Mutating a nanobody against bacterial enoyl-ACP reductase

The starting design is a 119-residue nanobody modelled on a bacterial enoyl-[acyl-carrier-protein] reductase [NADH], an enzyme of fatty acid synthesis.

Target sequence: MSLNLSDKTYVIMGVANKHSIAWGIAQALDQAGATLIFTIMSDRFKKSLTKLTAELEHNKEPMIVNCDVSEDQDVENAFKEIKGKVDGIDGVVHAIAFANKEDIEGRYVDTSRDGFLHSLNISAYSLTKVANESKELMNEGGSIVTLTYLGGERAVPNYNLMGVSKSALESSVRYLAQDLGQDGIRVNAVSAGPIRTLSSKAVGDFSTILSEIEKRAPLKRNIDQIEVGNSVAFLLSDLASGVTGEVLHVDSGYHIVG

Starting nanobody: QVQLQESGGGLVQAGGSLRLSCAASGSKLEGFDNGWYRQAPGKLRELVAAINELDVIFYADSVKGRFTISRDNAKNTVYLQMNSLKAEDTAVYYCNALPSLFNFEVAYWGQGTQVTVSS

In silico complex, binder last:
């Protein structure tokens, strides 16, 4: 059962391909009737995103804006462009995170200074900058949702620097919720379990964690993109009007297993 | 783990052709976004061409019509066919792979291969 979001407009940041969690979120919001605006890191992704959005029911030719979140001016320009084309937005989905391979594989203690700063800039600070630049466009009851993972709460093998970045992100959600609550804006995170894809098999022991979840999670299965999308749609909607500063786990319950 | 190795660089006269290869091991490239970048001395690394998991292709304006990116999934290799080479194409060429993991992106890079275009 989908929510009715036909009078709502959301900015989706982080669709790289059809396996992106952000794509599952986009599908859920489109099914609910929302108007979508997409941001992409660079023109490299524009053709592929256009091919994907052509599959949507209500957002076949959406507004697409370039936004490299590692550059403050680029974020400022992106939201200025959006402000010039719409009267307001009802929320932002921040599904952006990055790390270099060498800072994910191996030992965390060997993390490079530059890799550390770059990952935190893209993965954590960008939420704060995006929140600051989007707040003036928000209609009353606006909602910001970001994505995190259990590796930000406890040490997970081969997550390393990304775990540190997600911890910082989760803390930022609480501080942003406090600040922006005064403006009627809610800020939450979804802690999504891993999703089986071809690319998820390539990184570290990721196939091992997928198997572990199938064995040990209360629901005995891995989640999919649309399940994350439905929870994000809830958090973006007016049904979640009392929810802010929250980290909602969508992971088959794996987070409660010792 | 994904490992990328470029080959096919070298010295070539202006107007000539080279074919670069990027062989992957440790995983299949079929589910990845792949790109070719180049870096000339004293310049920033720039995107030259990319092919995503849906086989959607991008070319930088400076190489459009002269370069062709392709992928052979059976050989687990990405290619860059470079025709009508110019002196300004001289650079170290890098391939990369961008797997989309569930909540972040990780960049995998090759070691690079030198292309030198002489007049």
């Amino acid at each position: 059962m989908s929510l009715n979001l036909s009078d709502k407009t959301y900015v989706i940041m982080g669709v790289a391909n059809k396996h992106s969690i952000a794509w599952g979120i986009a599908q859920a919001l489109d099914q609910a009737g929302a108007t979508l605006i997409f941001t992409i890191m660079s023109d490299r992704f524009k053709k592929s995103l256009t091919k994907l959005t052509a599959e949507l029911e209500h957002n076949k030719e959406p507004m697409i804006v370039n936004c490299d979140v590692s550059e403050d001016q680029d974020v400022e320009n992106a939201f200025k462009e959006i402000k010039g084309k719409v009267d307001g937005i009802d929320g932002v989905v921040h599904a952006i995170a990055f790390a270099n391979k060498e800072d994910i594989e191996g030992r965390y203690v060997d993390t490079s200074r530059d890799g550390f700063l770059h990952s935190l800039n893209i993965s954590a600070y960008s939420l704060t900058k995006v929140a600051n630049e989007s707040k003036e466009l928000m209609n009353e009851g606006g909602s910001i949702v970001t994505l995190t993972y259990l590796g930000g709460e406890r040490a997970v093998p081969n997550y390393n620097l990304m775990g540190v970045s997600k911890s910082a992100l989760e803390s930022s959600v609480r501080y942003l919720a406090q600040d922006l609550g005064q403006d009627g804006i809610r800020v939450n995170a979804v802690s999504a379990g891993p999703i089986r894809t071809l690319s998820s098999k390539a990184v570290g022991d990721f196939s091992t964690i997928l198997s572990e979840i199938e064995k040990r999670a209360p629901l005995k299965r891995n989640i999919d993109q649309i399940e994350v999308g439905n929870s994000v749609a809830f958090l973006l909607s007016d049904l979640a009007s009392g929810v802010t500063g929250e980290v909602l786990h969508v992971d088959s319950g794996y987070h409660i297993v010792g | 783990q994904v490992q990328l190795q470029e080959s096919g660089g070298g010295l070539v006269q202006a107007g000539g052709s080279l074919r670069l290869s990027c062989a992957a091991s440790g995983s299949k490239l079929e589910g990845f976004d792949n790109g070719w970048y180049r870096q000339a001395p004293g310049k920033l690394r720039e995107l030259v061409a990319a092919i995503n998991e849906l086989d959607v292709i991008f070319y930088a304006d400076s190489v459009k019509g002269r370069f062709t990116i392709s992928r052979d999934n059976a050989k687990n290799t990405v290619y860059l066919q470079m025709n009508s080479l110019k002196a300004e194409d001289t650079a170290v060429y890098y391939c990369n792979a961008l797997p989309s993991l569930f909540n972040f992106e990780v960049a995998y890079w090759g070691q690079g291969t030198q292309v030198t275009v002489s007049s």

Residues are numbered sequentially along each chain, not by an antibody scheme. The nanobody's CDR3 loop sets Phe102 and Phe104 among largely hydrophobic target residues and pairs its backbone with the target strand at Ala97 and Ala99. CDR2 and nearby framework residues cover the target helix bearing Arg44, while CDR1 rests on target Ala202. All structures and outcomes here are computed, with none confirmed by experiment.

1. Problem: What does V56A in CDR2 do to the starting design? Solution: The variant is predicted to bind worse. Binder Val56 lies against target Lys47 and Ser48, and alanine probably has too little reach to cover them. The variant cannot be placed reliably, so its contacts are unknown. The starting design stays.

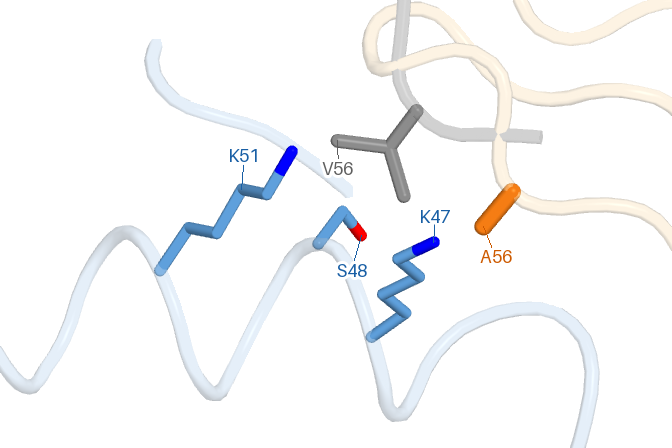
V56A, with the old side chain in gray, the new one in orange and target Lys47, Ser48 and Lys51 in blue. Throughout, dashed lines are the polar contacts of just the one model drawn; the text counts only contacts that most of the models share.

2. Problem: How do E53H, L54I and F102L fare together? Solution: The modelled interaction gets much weaker, and all three are dropped. Beforehand, binder Glu53 and Leu54 meet the target's Asn17–Lys18 loop, and binder Phe102 nestles among target Ile21, Tyr149, Pro194 and Phe206. The variant has no dependable structure to show which mutation costs most.

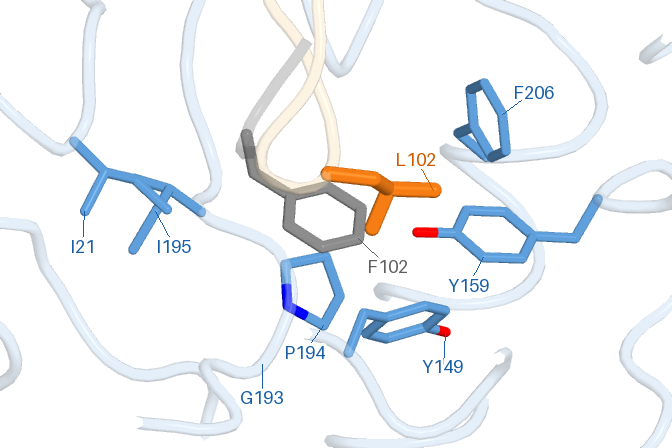
F102L among target Ile21, Tyr149, Tyr159, Pro194 and Phe206.

3. Problem: What follows from E105L in CDR3? Solution: It is expected to enhance affinity, and the variant becomes the best design so far. Leucine keeps the backbone hydrogen bonds to target Ala97 and Ala99, so the benefit plausibly comes from removing a charge beside a nonpolar strand. Binder Asn103 also changes partners, trading hydrogen bonds with target Tyr159 and Lys166 for one to the backbone of target Thr148.

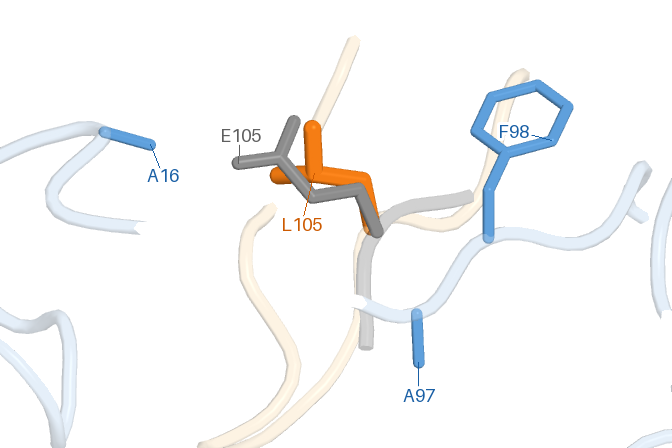
E105L beside target Ala16, Ala97 and Phe98.

4. Problem: What happens with D33G and N103R? Solution: The pair is predicted to bind far worse and is not kept. Binder Asp33 forms a salt bridge with target Arg44, which glycine cannot do. Binder Asn103 fits against target Leu147 and Thr148, where a long, positive arginine may be hard to accommodate. Either could explain the loss, as the variant's position is uncertain.

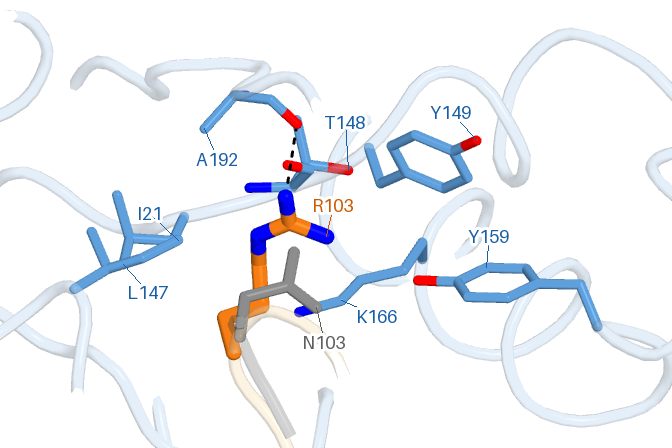
N103R near target Leu147, Thr148, Tyr159 and Lys166.

5. Problem: How does the design respond to L98Y in CDR3? Solution: Predicted binding is about the same, so leucine stays. Binder Leu98 only grazes target Arg44 and Phe98, whereas tyrosine rests against target Phe98. The closer aromatic contact brings no clear advantage, for reasons the contacts do not reveal.

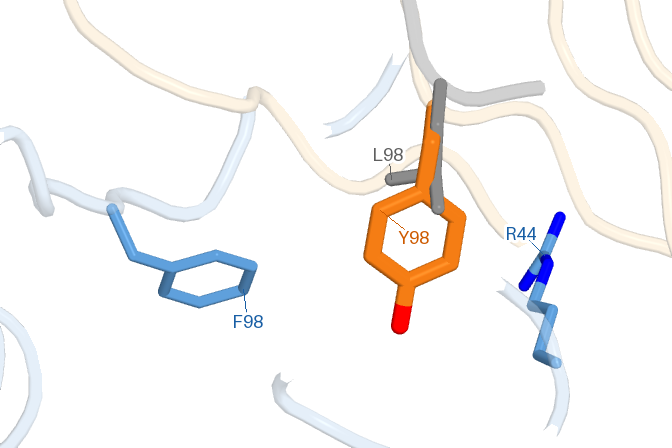
L98Y with target Arg44 and Phe98.

6. Problem: What is the effect of F104P in CDR3? Solution: It is expected to reduce affinity sharply, and phenylalanine is retained. Binder Phe104 fills a space lined by target Ala97, Ile104, Tyr159 and Met162. No trustworthy arrangement emerges with proline, which probably leaves that space underfilled and may distort the adjoining backbone pairing.

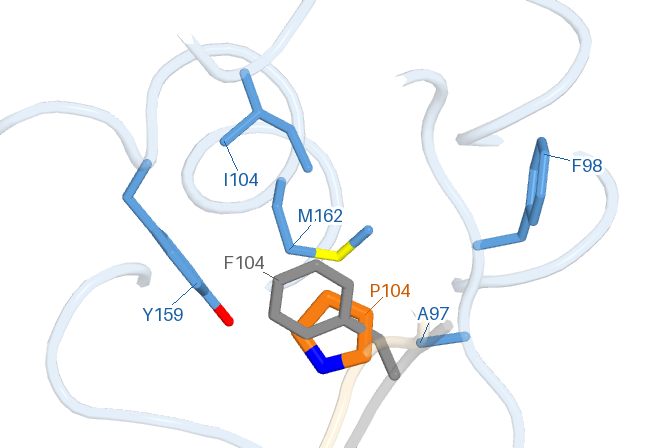
F104P among target Ala97, Phe98, Ile104, Tyr159 and Met162.

7. Problem: Where do F58P and S100G lead? Solution: The modelled interaction gets weaker, and neither is kept. Binder Phe58 covers target Asp43 and Arg44, while proline only skims the arginine. At binder position 100, serine and glycine both touch the target lightly. Losing the aromatic ring is a plausible cause, though extra flexibility in CDR3 could contribute.

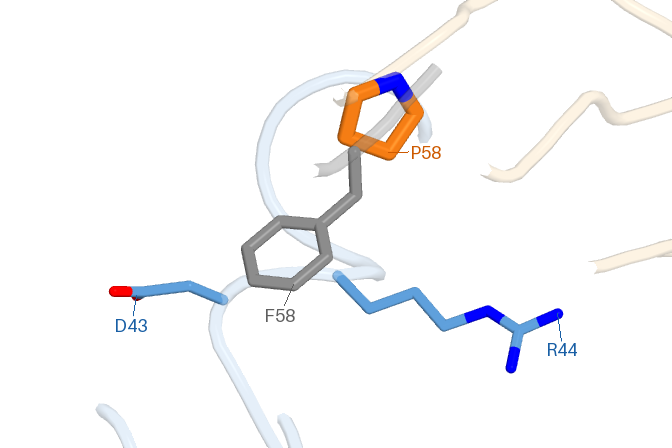
F58P next to target Asp43 and Arg44.

8. Problem: What comes of combining G35E, L54P and I57R? Solution: Expected affinity is essentially unchanged, and the set is left behind. Binder Glu35 gains a salt bridge to target Arg44, but binder Tyr37 loses its hydrogen bond to that residue, so the effects may cancel. Binder Pro54 gives up a faint contact with target Lys18, and binder position 57 still only brushes target Lys47.

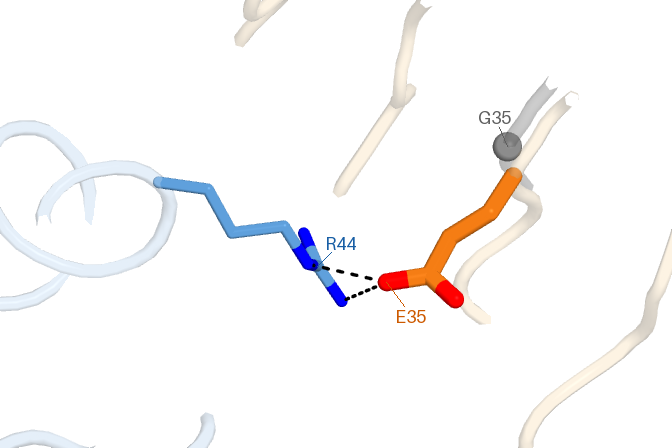
G35E alongside target Arg44.

9. Problem: How do S100I and V106L in CDR3 affect the design? Solution: It is predicted to bind better, and both are carried forward. Binder Ile100 settles against target Ala16 and Asn17, where serine made little contact. Binder Leu106 keeps valine's contact with target Lys101 and also reaches target Ile104. The larger nonpolar side chains seem to fill spare room, though their contributions cannot be separated.

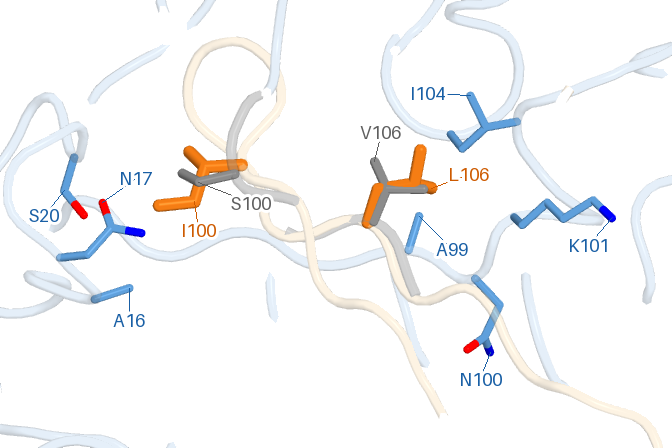
V106L and S100I with target Ala16, Asn17, Lys101 and Ile104.

10. Problem: What do G31Y, F102L and F104M do together? Solution: The modelled interaction gets stronger, making this the best design so far. Binder Tyr31 lies on target Leu198 and Ala202, a helix that glycine hardly reached. Binder Leu102 keeps target Tyr149 and Phe206 and exchanges Pro194 for Tyr159, while binder Met104 retains target Ala97, Tyr159 and Met162. The added CDR1 packing may drive the gain, but it is not tested alone. F102L also appears in round 2, so leucine's effect there either depended on context or was outweighed by its companions.

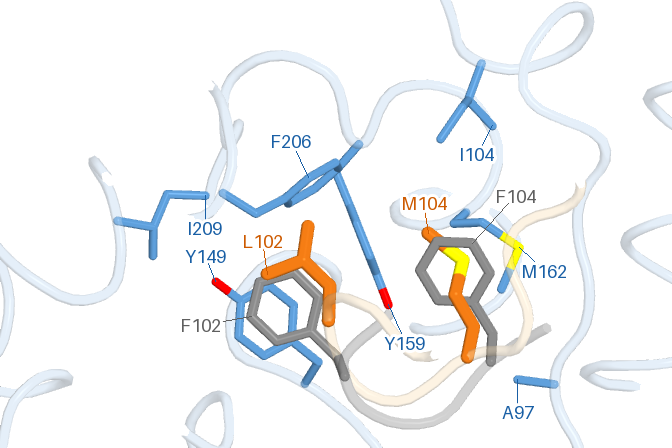
F104M and F102L among target Ala97, Tyr149, Tyr159, Met162 and Phe206.

11. Problem: What is the result of L54I, F58P and L106N? Solution: They are expected to reduce affinity greatly and are discarded. Binder Leu54 is marginal to the interface, but binder Phe58 covers target Asp43 and Arg44, and binder Leu106 now contacts target Ala99, Lys101, Ile104 and Phe206. Proline and polar asparagine probably sacrifice that packing, although how the variant sits is unresolved.

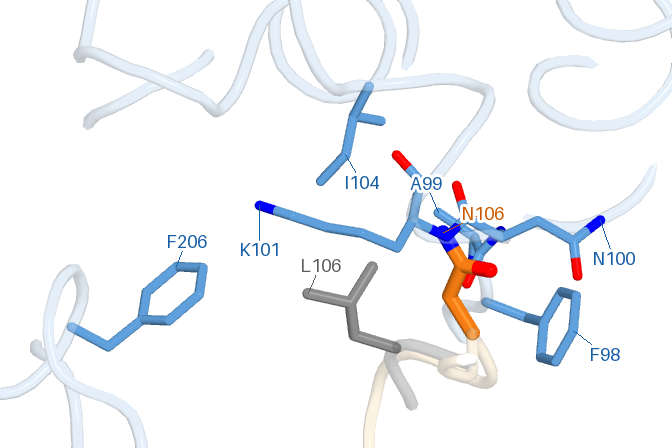
L106N, laid onto the earlier design's pose, near target Ala99, Lys101, Ile104 and Phe206.

12. Problem: What does F58Y do by itself? Solution: The modelled interaction holds about steady, and phenylalanine stays. Tyrosine lies against the same target residues, Asp43 and Arg44. This suggests that the ring does the work and the added hydroxyl is simply tolerated.

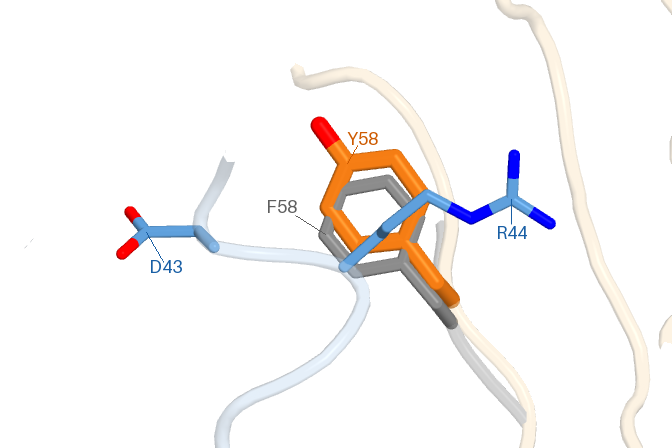
F58Y beside target Asp43 and Arg44.

13. Problem: What if K28S accompanies F58Y? Solution: Predicted binding hardly moves, and neither is adopted. Neither lysine nor serine at binder position 28 makes lasting contact with the target. Binder Tyr58 again matches phenylalanine's contacts, and a regained contact between binder Ala50 and target Arg44 makes no evident difference.

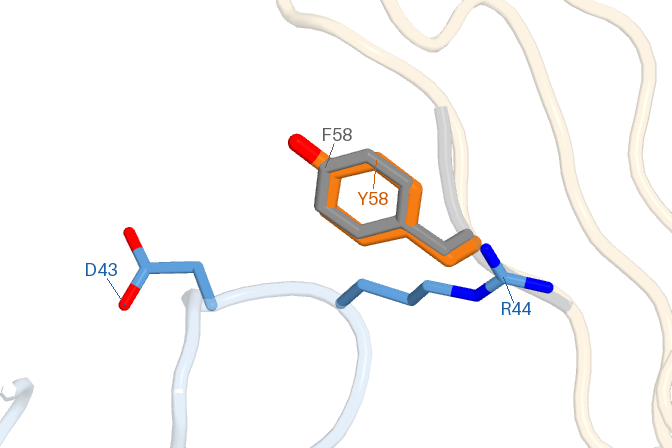
F58Y with target Asp43 and Arg44.

14. Problem: How do Y31W, N52T and L106Y turn out? Solution: The variant is predicted to bind much worse and is set aside. Binder Trp31 keeps target Leu198 and Ala202, and binder Thr52, like asparagine, just grazes target Ser48. Binder Tyr106, however, loses leucine's packing with target Ala99 and Phe206, and binder Ser27 loses its hydrogen bond to the backbone of target Ala202. The bulkier rings may disturb the fit, but no single cause is isolated.

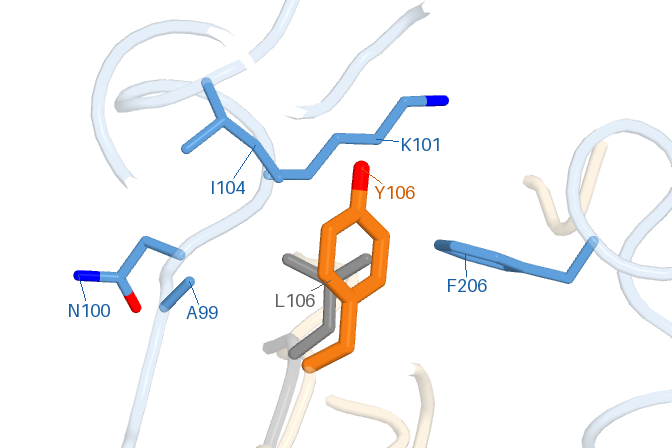
L106Y near target Ala99, Lys101, Ile104 and Phe206.

15. Problem: What changes with N34R, G35N and L102I? Solution: The modelled interaction becomes far weaker, so none is kept. Binder Arg34 loses asparagine's light contact with target Arg44, and binder Asn35 hydrogen-bonds to that target residue as binder Tyr37 lets go. Binder Ile102 has the same partners as leucine, while binder Tyr31 and Ile100 lose target Ala202 and His19, respectively. These modest shifts do not fully explain so large a drop.

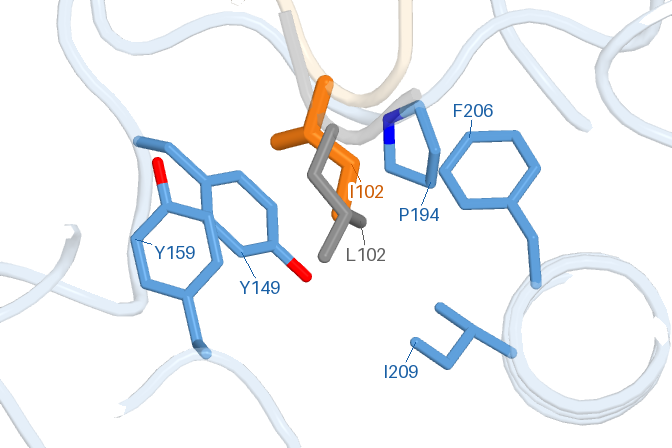
L102I among target Tyr149, Tyr159, Pro194, Phe206 and Ile209.

16. Problem: What happens when F58Y is paired with P99I? Solution: The pair is expected to enhance affinity, and both are kept. Binder Ile99 rests on target Ser199, whereas proline had no consistent contact, and binder Tyr58 still covers target Asp43 and Arg44. Binder Asn96 also gains a hydrogen bond to target Arg44, amid other small gains and losses. Since F58Y alone is neutral, P99I is the likely source, perhaps through added packing or a freer CDR3 backbone.

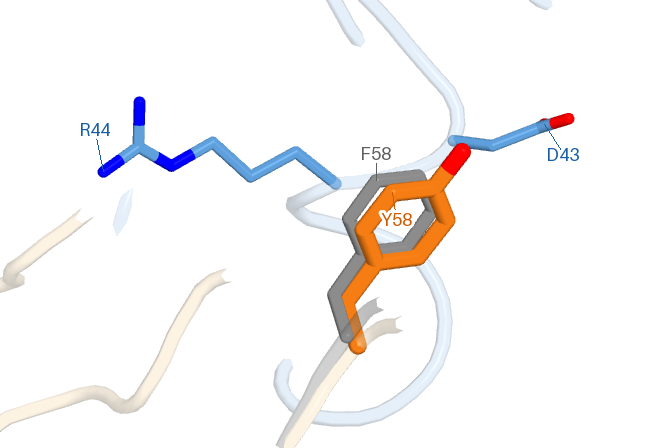
F58Y next to target Asp43 and Arg44.

The best design overall comes from round 16 and is predicted to bind far better than the start. It carries G31Y, F58Y, P99I, S100I, F102L, F104M, E105L and V106L.

Final nanobody: QVQLQESGGGLVQAGGSLRLSCAASGSKLEYFDNGWYRQAPGKLRELVAAINELDVIYYADSVKGRFTISRDNAKNTVYLQMNSLKAEDTAVYYCNALIILLNMLLAYWGQGTQVTVSS

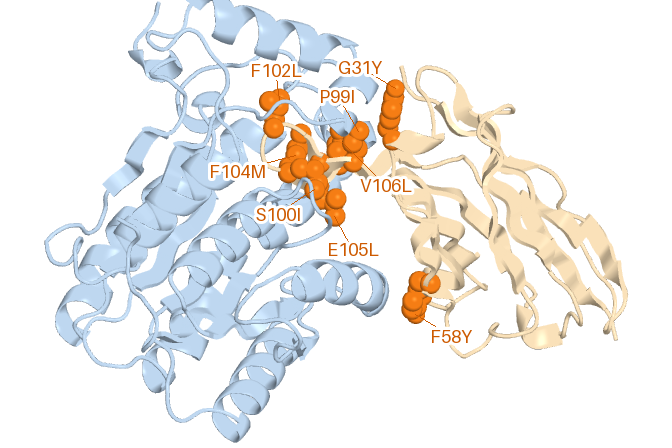
The whole final complex, with the target in pale blue, the binder in pale orange and side chains that differ from the start as orange spheres.

The predictions favor a largely nonpolar CDR3 as the core of the interface. Binder positions 102 and 104 suit hydrophobic side chains, here leucine and methionine, among target Tyr149, Tyr159, Met162 and Phe206. Between them, compact binder Asn103 hydrogen-bonds to the target backbone. Leucine is favored at binder positions 105 and 106, along the target's Ala97–Ala99 strand, and isoleucine at 99 and 100.

Outside CDR3, the favored design places Tyr31 on target Leu198 and Ala202, and keeps Val56 against target Lys47 and Ser48. It surrounds target Arg44 with the binder's acidic Asp33, hydrogen-bonding Tyr37 and an aromatic ring at position 58.

The predictions argue against proline at binder position 104 and alanine at 56. With less certainty, because the mutations come in groups, they also disfavor proline at 58, glycine at 33, arginine at 103, and asparagine or tyrosine at 106.